Fitting a nanobody to a helical patch on a Flavobacteriales nitroreductase domain-containing protein

The chemical problem at this site was to cover nonpolar surface without stranding the charges beside it. The target, a nitroreductase domain-containing protein from Flavobacteriales, presented a mostly helical patch where alanine, glycine and leucine lay among acidic side chains and an arginine. Burying the former is generally favorable, while taking water away from the latter is costly unless a binder supplies polar partners.

Target sequence: MAMSLLQLAQKRHSPRAFNGTPLAWDDLANGFEAARLSSSSYNNQPWRFVVALRGEAGFDALLGTANPSNRTWMKDAGAIVGVMSSKILQKTGEKDHAAMLGVGMAVGAMELAFVESGLASMQAGGFDRKAFVELLQLPDHIAPLSLLAVGRLPDGQGHTAKDRMAMADIAFKVGDTIR

Starting nanobody: QVQLVESGGGLVQPGGSLRLSCAASGFTFSSGRFAFTGWFRQAPGQGLEAVAAIFRIVDVTYYADSVKGRFTISRDNSKNTLYLQMNSLRAEDTAVYYCAAVKSLLGLGNPEPNYWGQGTLVTVSS

Predicted starting complex, target first:
């Protein structure tokens, strides 16, 4: 029986390590489809992704943009995804003020779909954005947001559930004191 | 005008060594103008394979799994020349080797060259 959305969310965690098993495009396809189907303001679909698979020259190039502390765990991923956003509304060329919200929703869906596919993933925000832009010759309206490492876990890697704020601390009725 | 000229190919016995050179004009290897500068090879009846590269922007060196530990890419900025030192050569290394430059990694898989030279033949007799 397929896992429910809550079961996938409960299973998803940031891995401590990957096992170095290469991935193919087909291993990632459902994650990209989940992202593609995400909602966005004005249906602007601001998310953009670049993929480098372990064993390809592009994998080493993208890994090279990561800060040294992030390289220690990312180096064993099966793939690295460059997560990017359009800065503009397609129809007008004006700034898309909701772009990062839209990309966040798409990556959230992507990560859950990876869990469903038996994969783990983790984003790194510590990377050289200028080098990333130069390596890919990104157009001015596209900005890098994160590197998303995707891979399989080592045998026997357990995880401890992270502490979560109580429901009452994140969801308030109008009129409640917000903290 | 970007030009790349390879030299140093030839016939060698298995286990032997060769050093390939690539002289560049119209740009400098040290400049970071290209995302990728390095070597591709094409064996008879096969597609191009990226063999070794320098990603100058991030100061990273790449090697294909098939050549790791045996081949070394380097450059001499004073001569504007890229080298491929090939040691412990095997019959499967027989190919035409191309020095190449790739402008951008957009749409990544293995990069396709924007510029490449005429190629230099390496034959490893078995």
């Amino acid at each position: 029986m397929a896992m429910s959305l809550l079961q996938l969310a409960q299973k998803r965690h940031s891995p401590r390590a990957f096992n170095g098993t290469p991935l193919a495009w087909d291993d990632l396809a459902n994650g990209f489809e989940a992202a593609r189907l995400s909602s966005s303001s004005y249906n602007n679909q601001p998310w953009r992704f670049v993929v480098a698979l372990r064993g390809e020259a592009g994998f080493d190039a993208l890994l090279g943009t990561a800060n040294p502390s992030n390289r220690t765990w990312m180096k064993d991923a099966g793939a690295i995804v460059g997560v990017m956003s359009s800065k503009i509304l397609q129809k007008t060329g004006e700034k898309d003020h909701a772009a990062m919200l839209g990309v966040g929703m798409a990556v959230g869906a992507m990560e859950l779909a990876f869990v469903e596919s038996g994969l783990a993933s983790m984003q790194a925000g510590g990377f050289d954005r200028k080098a990333f832009v130069e390596l890919l010759q990104l157009p001015d309206h596209i900005a890098p947001l994160s590197l998303l490492a995707v891979g399989r876990l080592p045998d026997g890697q357990g995880h401890t559930a992270k502490d979560r704020m109580a429901m009452a601390d994140i969801a308030f009725k109008v009129g409640d004191t917000i903290r | 005008q970007v030009q790349l000229v390879e030299s140093g190919g030839g016939l060698v016995q298995p286990g032997g060594s060769l050093r390939l050179s690539c002289a560049a004009s119209g740009f400098t290897f040290s400049s970071g103008r290209f995302a990728f500068t390095g070597w591709f090879r094409q064996a008879p009846g096969q597609g191009l394979e990226a063999v070794a590269a320098i990603f100058r922007i991030v100061d990273v060196t790449y090697y294909a799994d098939s050549v790791k530990g045996r081949f070394t890419i380097s450059r001499d900025n004073s001569k504007n020349t890229l080298y491929l030192q090939m040691n412990s050569l095997r019959a499967e290394d027989t190919a035409v080797y191309y020095c190449a430059a790739v402008k951008s990694l957009l749409g990544l898989g293995n990069p396709e060259p924007n510029y490449w030279g005429q190629g230099t033949l390496v034959t490893v007799s078995s």

Every structure and binding verdict here came from computational prediction, and none was measured. Residues are numbered sequentially along each chain, without an antibody numbering scheme.

In the starting model, the binder's CDR2 lay across the patch, with Phe55 on target Ala57 and Ala61, and Val58 on target Gly64, Thr65 and Leu135. Ala35 of CDR1 and Leu105 of CDR3 also met target Leu135. Each round made replacements in the incumbent, meaning the best binder up to that point.

Round 1. Arg33Ser+Val60Thr changed a CDR1 arginine with no lasting target contact and a CDR2 valine that rested on target Asp60. Predicted recognition of the target was about equal to that of the starting design, which remained the incumbent. Thr60 hydrogen-bonded to the backbone of target Asp60 and touched target Gly64, while binder Arg56 and Asp59 gained salt bridges. Binder Ala35 and Ser104 lost their contacts, which may have offset those gains.

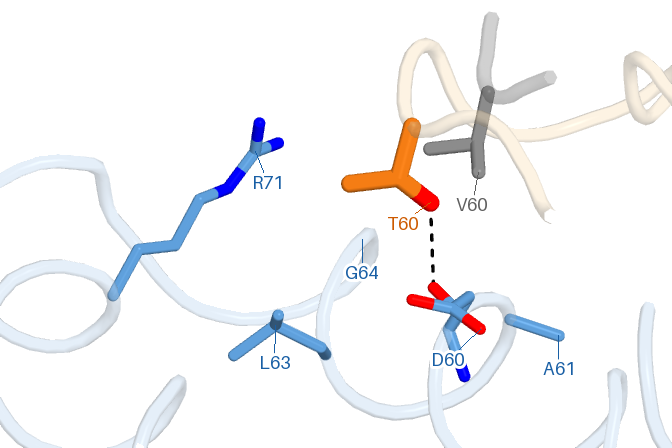
Val60Thr is shown near target Asp60, Gly64 and Arg71, with the old side chain gray, the new one orange and target residues blue. Throughout, dashed lines are the polar contacts of just the one model drawn; the text goes by what most predictions agree on, which may be fewer bonds.

Round 2. Gly32Lys+Ile57Ser changed a CDR1 glycine with no regular partner and a CDR2 isoleucine lying against target Ala131, Glu134 and Leu135. Per the model, the pair probably lowered affinity, and it was dropped. No reliable bound structure emerged. Lost nonpolar contact or lost glycine flexibility could each have been responsible.

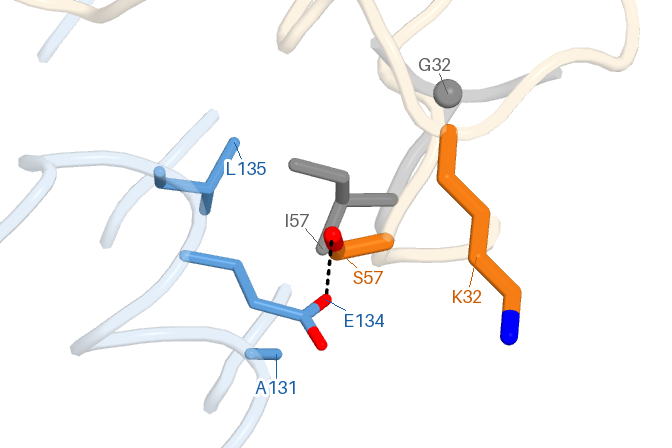
Ile57Ser and Gly32Lys are shown with target Ala131, Glu134 and Leu135.

Round 3. The binder was altered by Ile57Ser+Val60Thr+Gly107Leu. Ile57 had covered target Ala131, Glu134 and Leu135, Val60 had touched target Asp60, and Gly107 in CDR3 had no stable contact. The predicted grip tightened, and this variant became the incumbent. Ser57 stayed against target Ala131 and hydrogen-bonded to target Glu134, Thr60 again bonded to the backbone of target Asp60, and Leu107 found no lasting partner. Binder Phe36, Phe55 and Arg56 gained contacts as Ala35 and Ser104 lost theirs. Small hydroxyl side chains plausibly suited these polar edges, though no replacement could be credited alone.

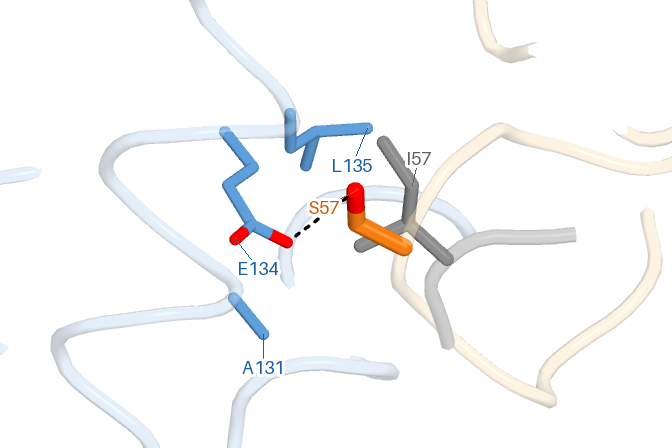
Ile57Ser is shown beside target Ala131, Glu134 and Leu135.

Round 4. Phe55Leu+Ser57Tyr+Thr60Trp replaced the ring lying over target Ala57, Asp60 and Ala61, along with the hydrogen-bond partners of target Glu134 and Asp60. Predicted recognition was far poorer than in the incumbent. The variant could not be placed with confidence, perhaps because large aromatics crowded two small positions while leucine covered the helix less well.

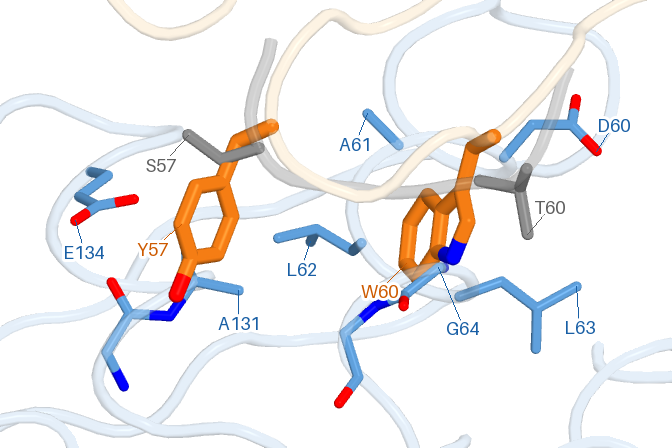
Thr60Trp and Ser57Tyr are overlaid on the incumbent's pose near target Asp60, Gly64, Ala131 and Glu134.

Round 5. Phe55Gly+Arg56Ser+Asp59Tyr changed the same ring and two charged CDR2 residues. Arg56 had hydrogen-bonded to the backbone of target Glu134 and Leu135, and Asp59 had formed a salt bridge with target Arg71. Per the model, affinity probably fell sharply. There was no dependable structure to inspect, but removing a nonpolar surface together with polar anchors was a likely cause.

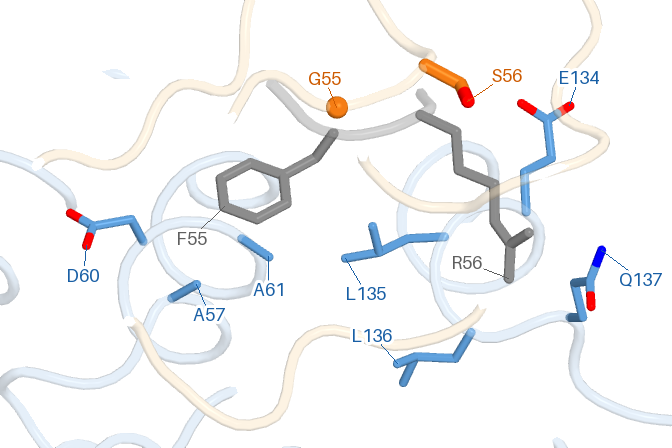
Arg56Ser and Phe55Gly are overlaid on the incumbent's pose with target Ala57, Ala61, Glu134 and Leu135.

Round 6. The binder was altered by Thr28Ser+Pro113Ser, in CDR1 and CDR3 respectively, where neither old residue had consistently touched the target. Its predicted grip tightened, and both replacements passed into the new incumbent. Neither serine made a steady contact. Elsewhere, binder Arg56 traded its backbone hydrogen bonds for a salt bridge with target Glu134, Ala35 returned to target Leu135, and Lys103 gained a backbone hydrogen bond to target Gln137. The effect was presumably indirect, perhaps through loop shape.

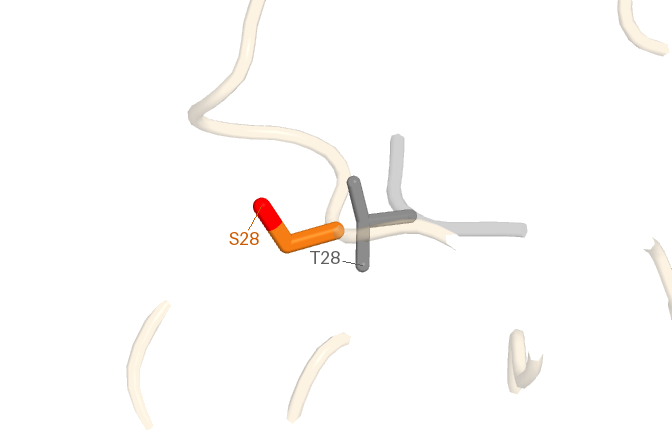
Thr28Ser is shown with no target residue near enough to be drawn.

Round 7. Phe36Glu+Arg56Gln+Ser57Met changed a CDR1 ring touching target Ala57 and both binder partners of target Glu134. In this variant, computed recognition was much poorer than in the incumbent, and no convincing complex formed. The likely costs were a carboxylate beside nonpolar surface and the loss of the charge and hydroxyl that had complemented the target glutamate.

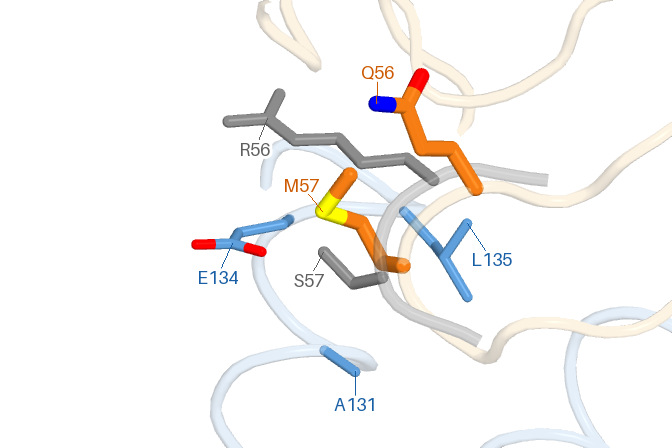
Ser57Met and Arg56Gln are superimposed on the incumbent's pose beside target Ala131, Glu134 and Leu135.

Round 8. Ala35Met+Phe55Asn+Asp59Trp changed the alanine on target Leu135, the ring over target Ala57, Asp60 and Ala61, and the acid paired with target Arg71. The model indicated a probable large loss of affinity and left the binding geometry uncertain. Asparagine would be a poor cover for alanine methyl groups, and tryptophan could not preserve an ion pair.

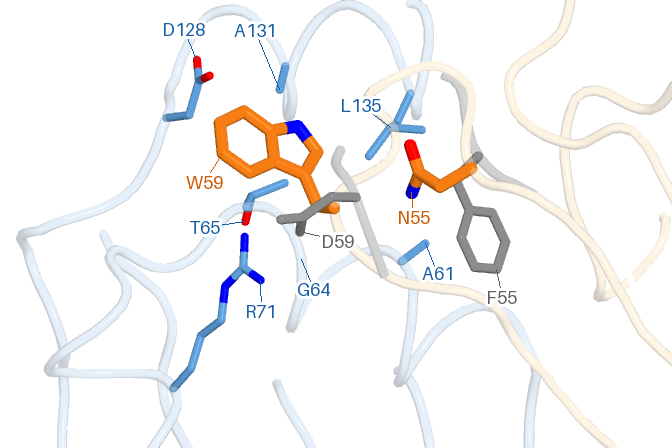
Phe55Asn and Asp59Trp are overlaid on the incumbent's pose near target Ala61, Gly64, Arg71 and Leu135.

Round 9. The binder was altered by Arg33Ser+Phe36Gly+Arg56Thr. Arg33 had grazed target Gln137, Phe36 had leaned on target Ala57, and Arg56 had paired with target Glu134. The predicted grip loosened, so the incumbent stayed. Ser33 still brushed the same glutamine, but Gly36 and Thr56 held no steady contacts. Those two losses probably outweighed a new contact between binder Ser57 and target Leu135.

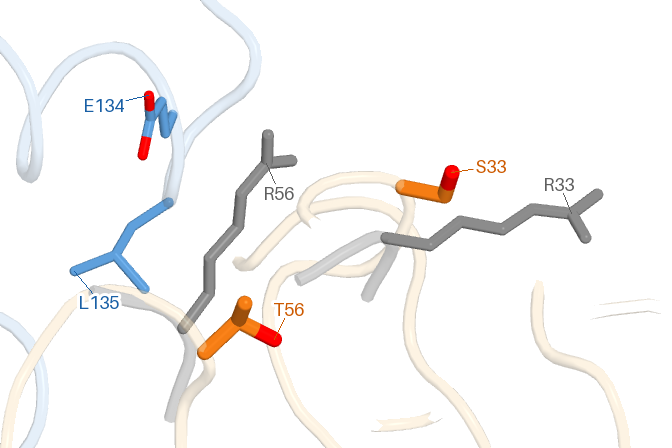
Arg56Thr and Arg33Ser are shown with target Glu134 and Leu135.

Round 10. Ala35Pro+Phe55Leu+Arg56Asn replaced the alanine against target Leu135, the ring on target Ala57, Asp60 and Ala61, and the arginine bridging to target Glu134. Recognition was predicted to be far poorer than in the incumbent. With no trustworthy structure, the cause stayed open: proline may have distorted CDR1, and both the aromatic face and the positive charge were gone.

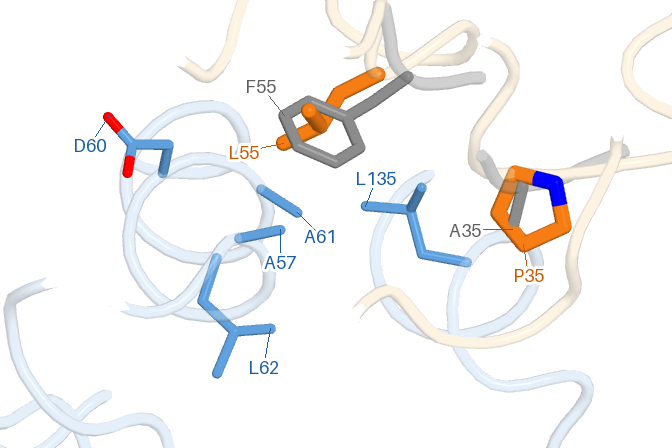
Phe55Leu and Ala35Pro are laid onto the incumbent's pose with target Ala57, Asp60, Ala61 and Leu135.

Round 11. Arg33Pro+Ala35Asp changed CDR1 residues that had lightly touched target Gln137 and rested on target Leu135, respectively. Per the model, the pair probably lowered affinity greatly. The binder found no clear placement even with its CDR2 sequence intact. A charge beside the target leucine, or a proline constraining the loop, could explain this.

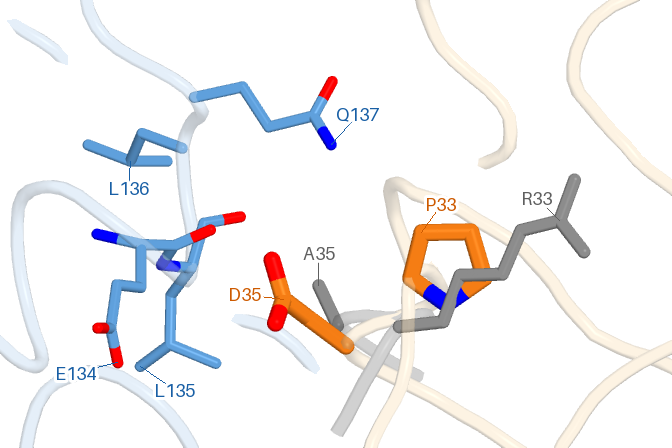
Ala35Asp and Arg33Pro are overlaid on the incumbent's pose near target Leu135 and Gln137.

Round 12. The binder was altered by Arg33Asn+Phe55Tyr+Arg56His. The arginines had skimmed target Gln137 and paired with target Glu134, and the ring had covered target Ala57, Asp60 and Ala61. The predicted grip loosened severely, and the complex was poorly defined. Tyrosine's hydroxyl may have fitted badly, but the shorter, mostly neutral histidine was an equally reasonable suspect.

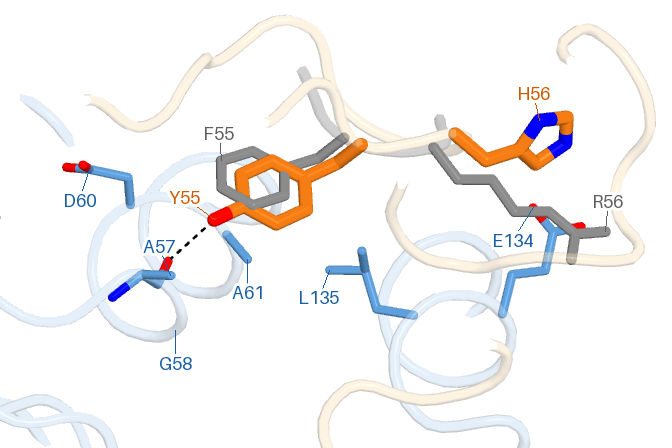
Phe55Tyr and Arg56His are shown with target Ala57, Asp60, Ala61 and Glu134.

Round 13. Asp59Gly+Ser104Thr changed the partner of target Arg71 and a CDR3 serine that, in this incumbent, again hydrogen-bonded to the backbone of target Leu136 and touched target Gln137. Modelled recognition fell far below the incumbent's, with no reliable bound arrangement. Glycine could not make the salt bridge, and threonine's extra methyl may have crowded the target backbone.

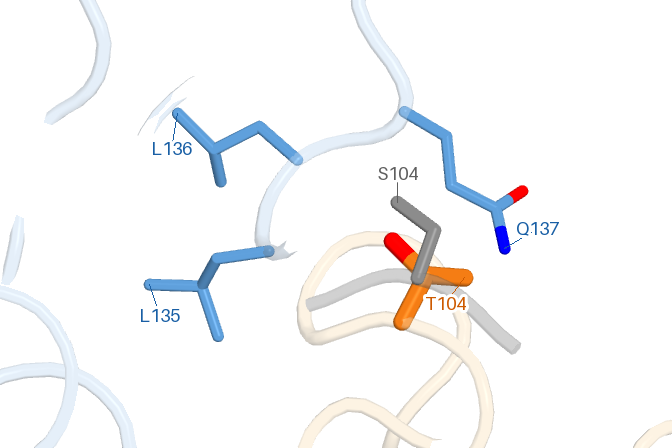
Ser104Thr is shown beside target Leu135, Leu136 and Gln137.

Round 14. Ser57Thr+Asp59Glu+Leu108Asn changed the serine at target Ala131 and Glu134, the aspartate at target Arg71, and a CDR3 leucine with no persistent contact in the incumbent. Per the model, affinity probably dropped steeply. Glu59 kept the salt bridge, while Thr57 hydrogen-bonded to the backbone of target Ala131 in place of target Glu134. Binder Phe36 and Arg56 lost packing, and Lys103 lost its hydrogen bond. Slightly larger side chains may have shifted the fit, although the contacts did not fully explain so large a drop.

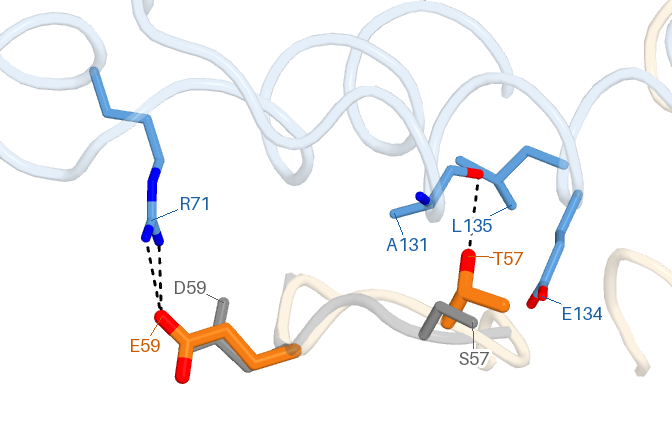
Ser57Thr and Asp59Glu are shown with target Arg71, Ala131 and Glu134.

Round 15. The binder was altered by Arg56Thr+Ser57Ile+Asp59Gly, at both partners of target Glu134 and the partner of target Arg71. Its expected grip became much looser, and no credible docking resulted. Isoleucine had been accommodated in the starting design, so the removal of both salt bridges seemed the likelier main cause.

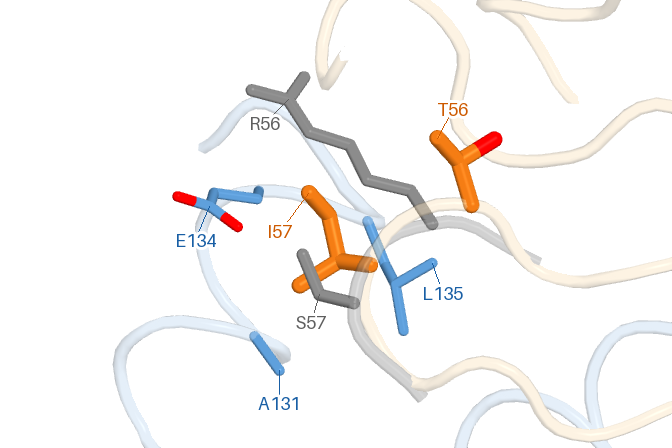
Ser57Ile and Arg56Thr are superimposed on the incumbent's pose near target Ala131, Glu134 and Leu135.

Round 16. Arg56Thr+Thr60Ile+Lys103Arg changed residues that had bonded to target Glu134, the backbone of target Asp60, and target Gln137, respectively. Predicted recognition was far poorer than in the incumbent. Thr56 had no stable partner, Ile60 touched target Gly64 but made no hydrogen bond, and Arg103 only grazed target Gln137. Binder Asp59 and Phe36 also lost their contacts. Arg56Thr had accompanied a milder decline in round 9, suggesting that the other replacements added to the damage.

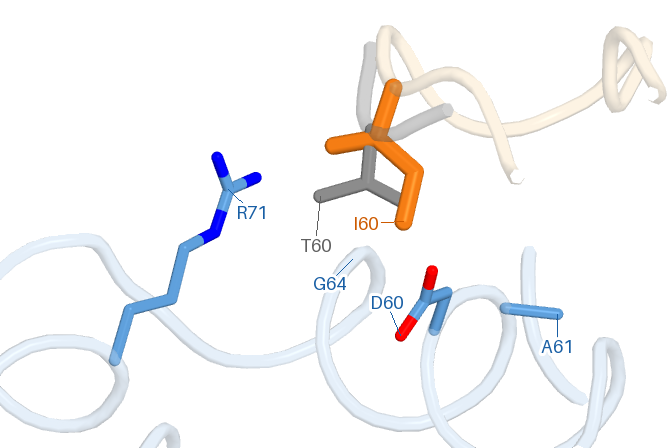
Thr60Ile is shown among target Asp60, Ala61, Gly64 and Arg71.

Round 17. Ser57Phe+Ser104Thr+Leu108Asn changed the serines bonded to target Glu134 and the backbone of target Leu136, plus the unengaged CDR3 leucine. The model pointed to probably much lower affinity and gave no firm placement. Phenylalanine put bulk where a hydroxyl had been, but both accompanying replacements had appeared in other poor variants, so the blame could not be assigned.

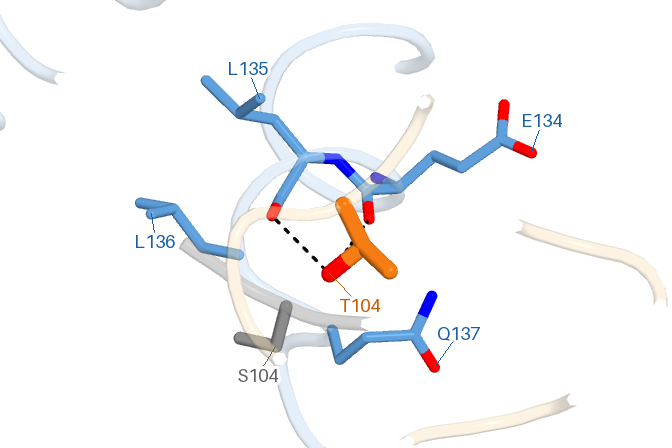
Ser104Thr is shown with target Glu134, Leu135, Leu136 and Gln137.

Round 18. The binder was altered by Arg56His+Tyr62Ile. Arg56 had paired with target Glu134, while Tyr62 in CDR2 had hydrogen-bonded to the backbone of target Gly55 and lain across target Glu56, Ala57 and Asp60. The predicted grip loosened greatly, leaving no well-defined complex. Isoleucine offered neither tyrosine's reach nor its hydroxyl, which probably compounded the loss of the arginine.

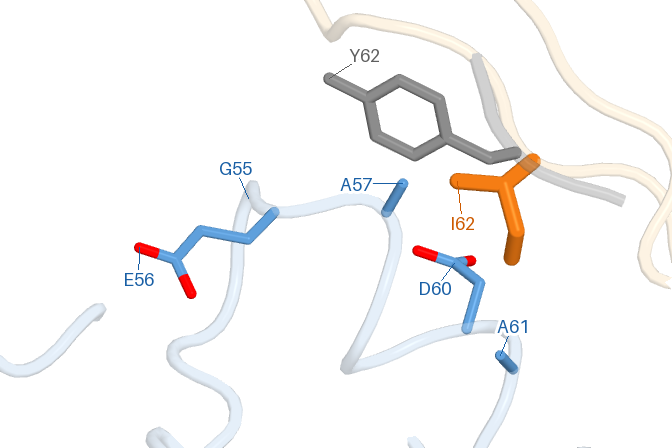
Tyr62Ile is overlaid on the incumbent's pose near target Gly55, Glu56, Ala57 and Asp60.

The best design overall was the incumbent from round 6, carrying Thr28Ser+Ile57Ser+Val60Thr+Gly107Leu+Pro113Ser. Its predicted binding was far better than that of the starting nanobody, and its interface was modelled with moderate confidence.

Final sequence: QVQLVESGGGLVQPGGSLRLSCAASGFSFSSGRFAFTGWFRQAPGQGLEAVAAIFRSVDTTYYADSVKGRFTISRDNSKNTLYLQMNSLRAEDTAVYYCAAVKSLLLLGNPESNYWGQGTLVTVSS

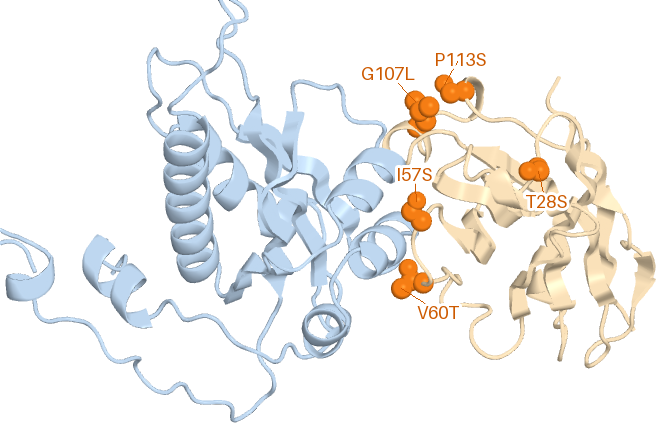
The whole final complex is shown with the target pale blue, the binder pale orange and the side chains that differ from the start as orange spheres.

For this target, the predictions favored a nonpolar center bordered by closely fitted polar groups, mostly supplied by CDR2. Binder Phe55, supported by Phe36 and Tyr62, covered the helix around target Ala57, and binder Val58 lay on target Gly64 and Thr65. The small Ala35 and the CDR3 residues Leu105 and Leu106 covered target Leu135 and Leu136 between them.

Around that center, the predictions favored binder Arg56 and Ser57 facing target Glu134, a short acid at binder position 59 facing target Arg71, and binder Thr60 bonding to the backbone of target Asp60. Binder Lys103, Ser104 and Leu105 added hydrogen bonds along target residues 135 to 137. Loop positions outside the contact surface also appeared to matter.

Because replacements always came in groups, each preference is an inference. On that basis, the predictions argued against replacing binder Phe55, removing either salt bridge, adding bulk at binder positions 57 and 60, or placing acids at binder positions 35 and 36. Even conservative exchanges appeared in variants with large predicted losses, so the favored polar side chains were those that matched the site in length as well as chemistry.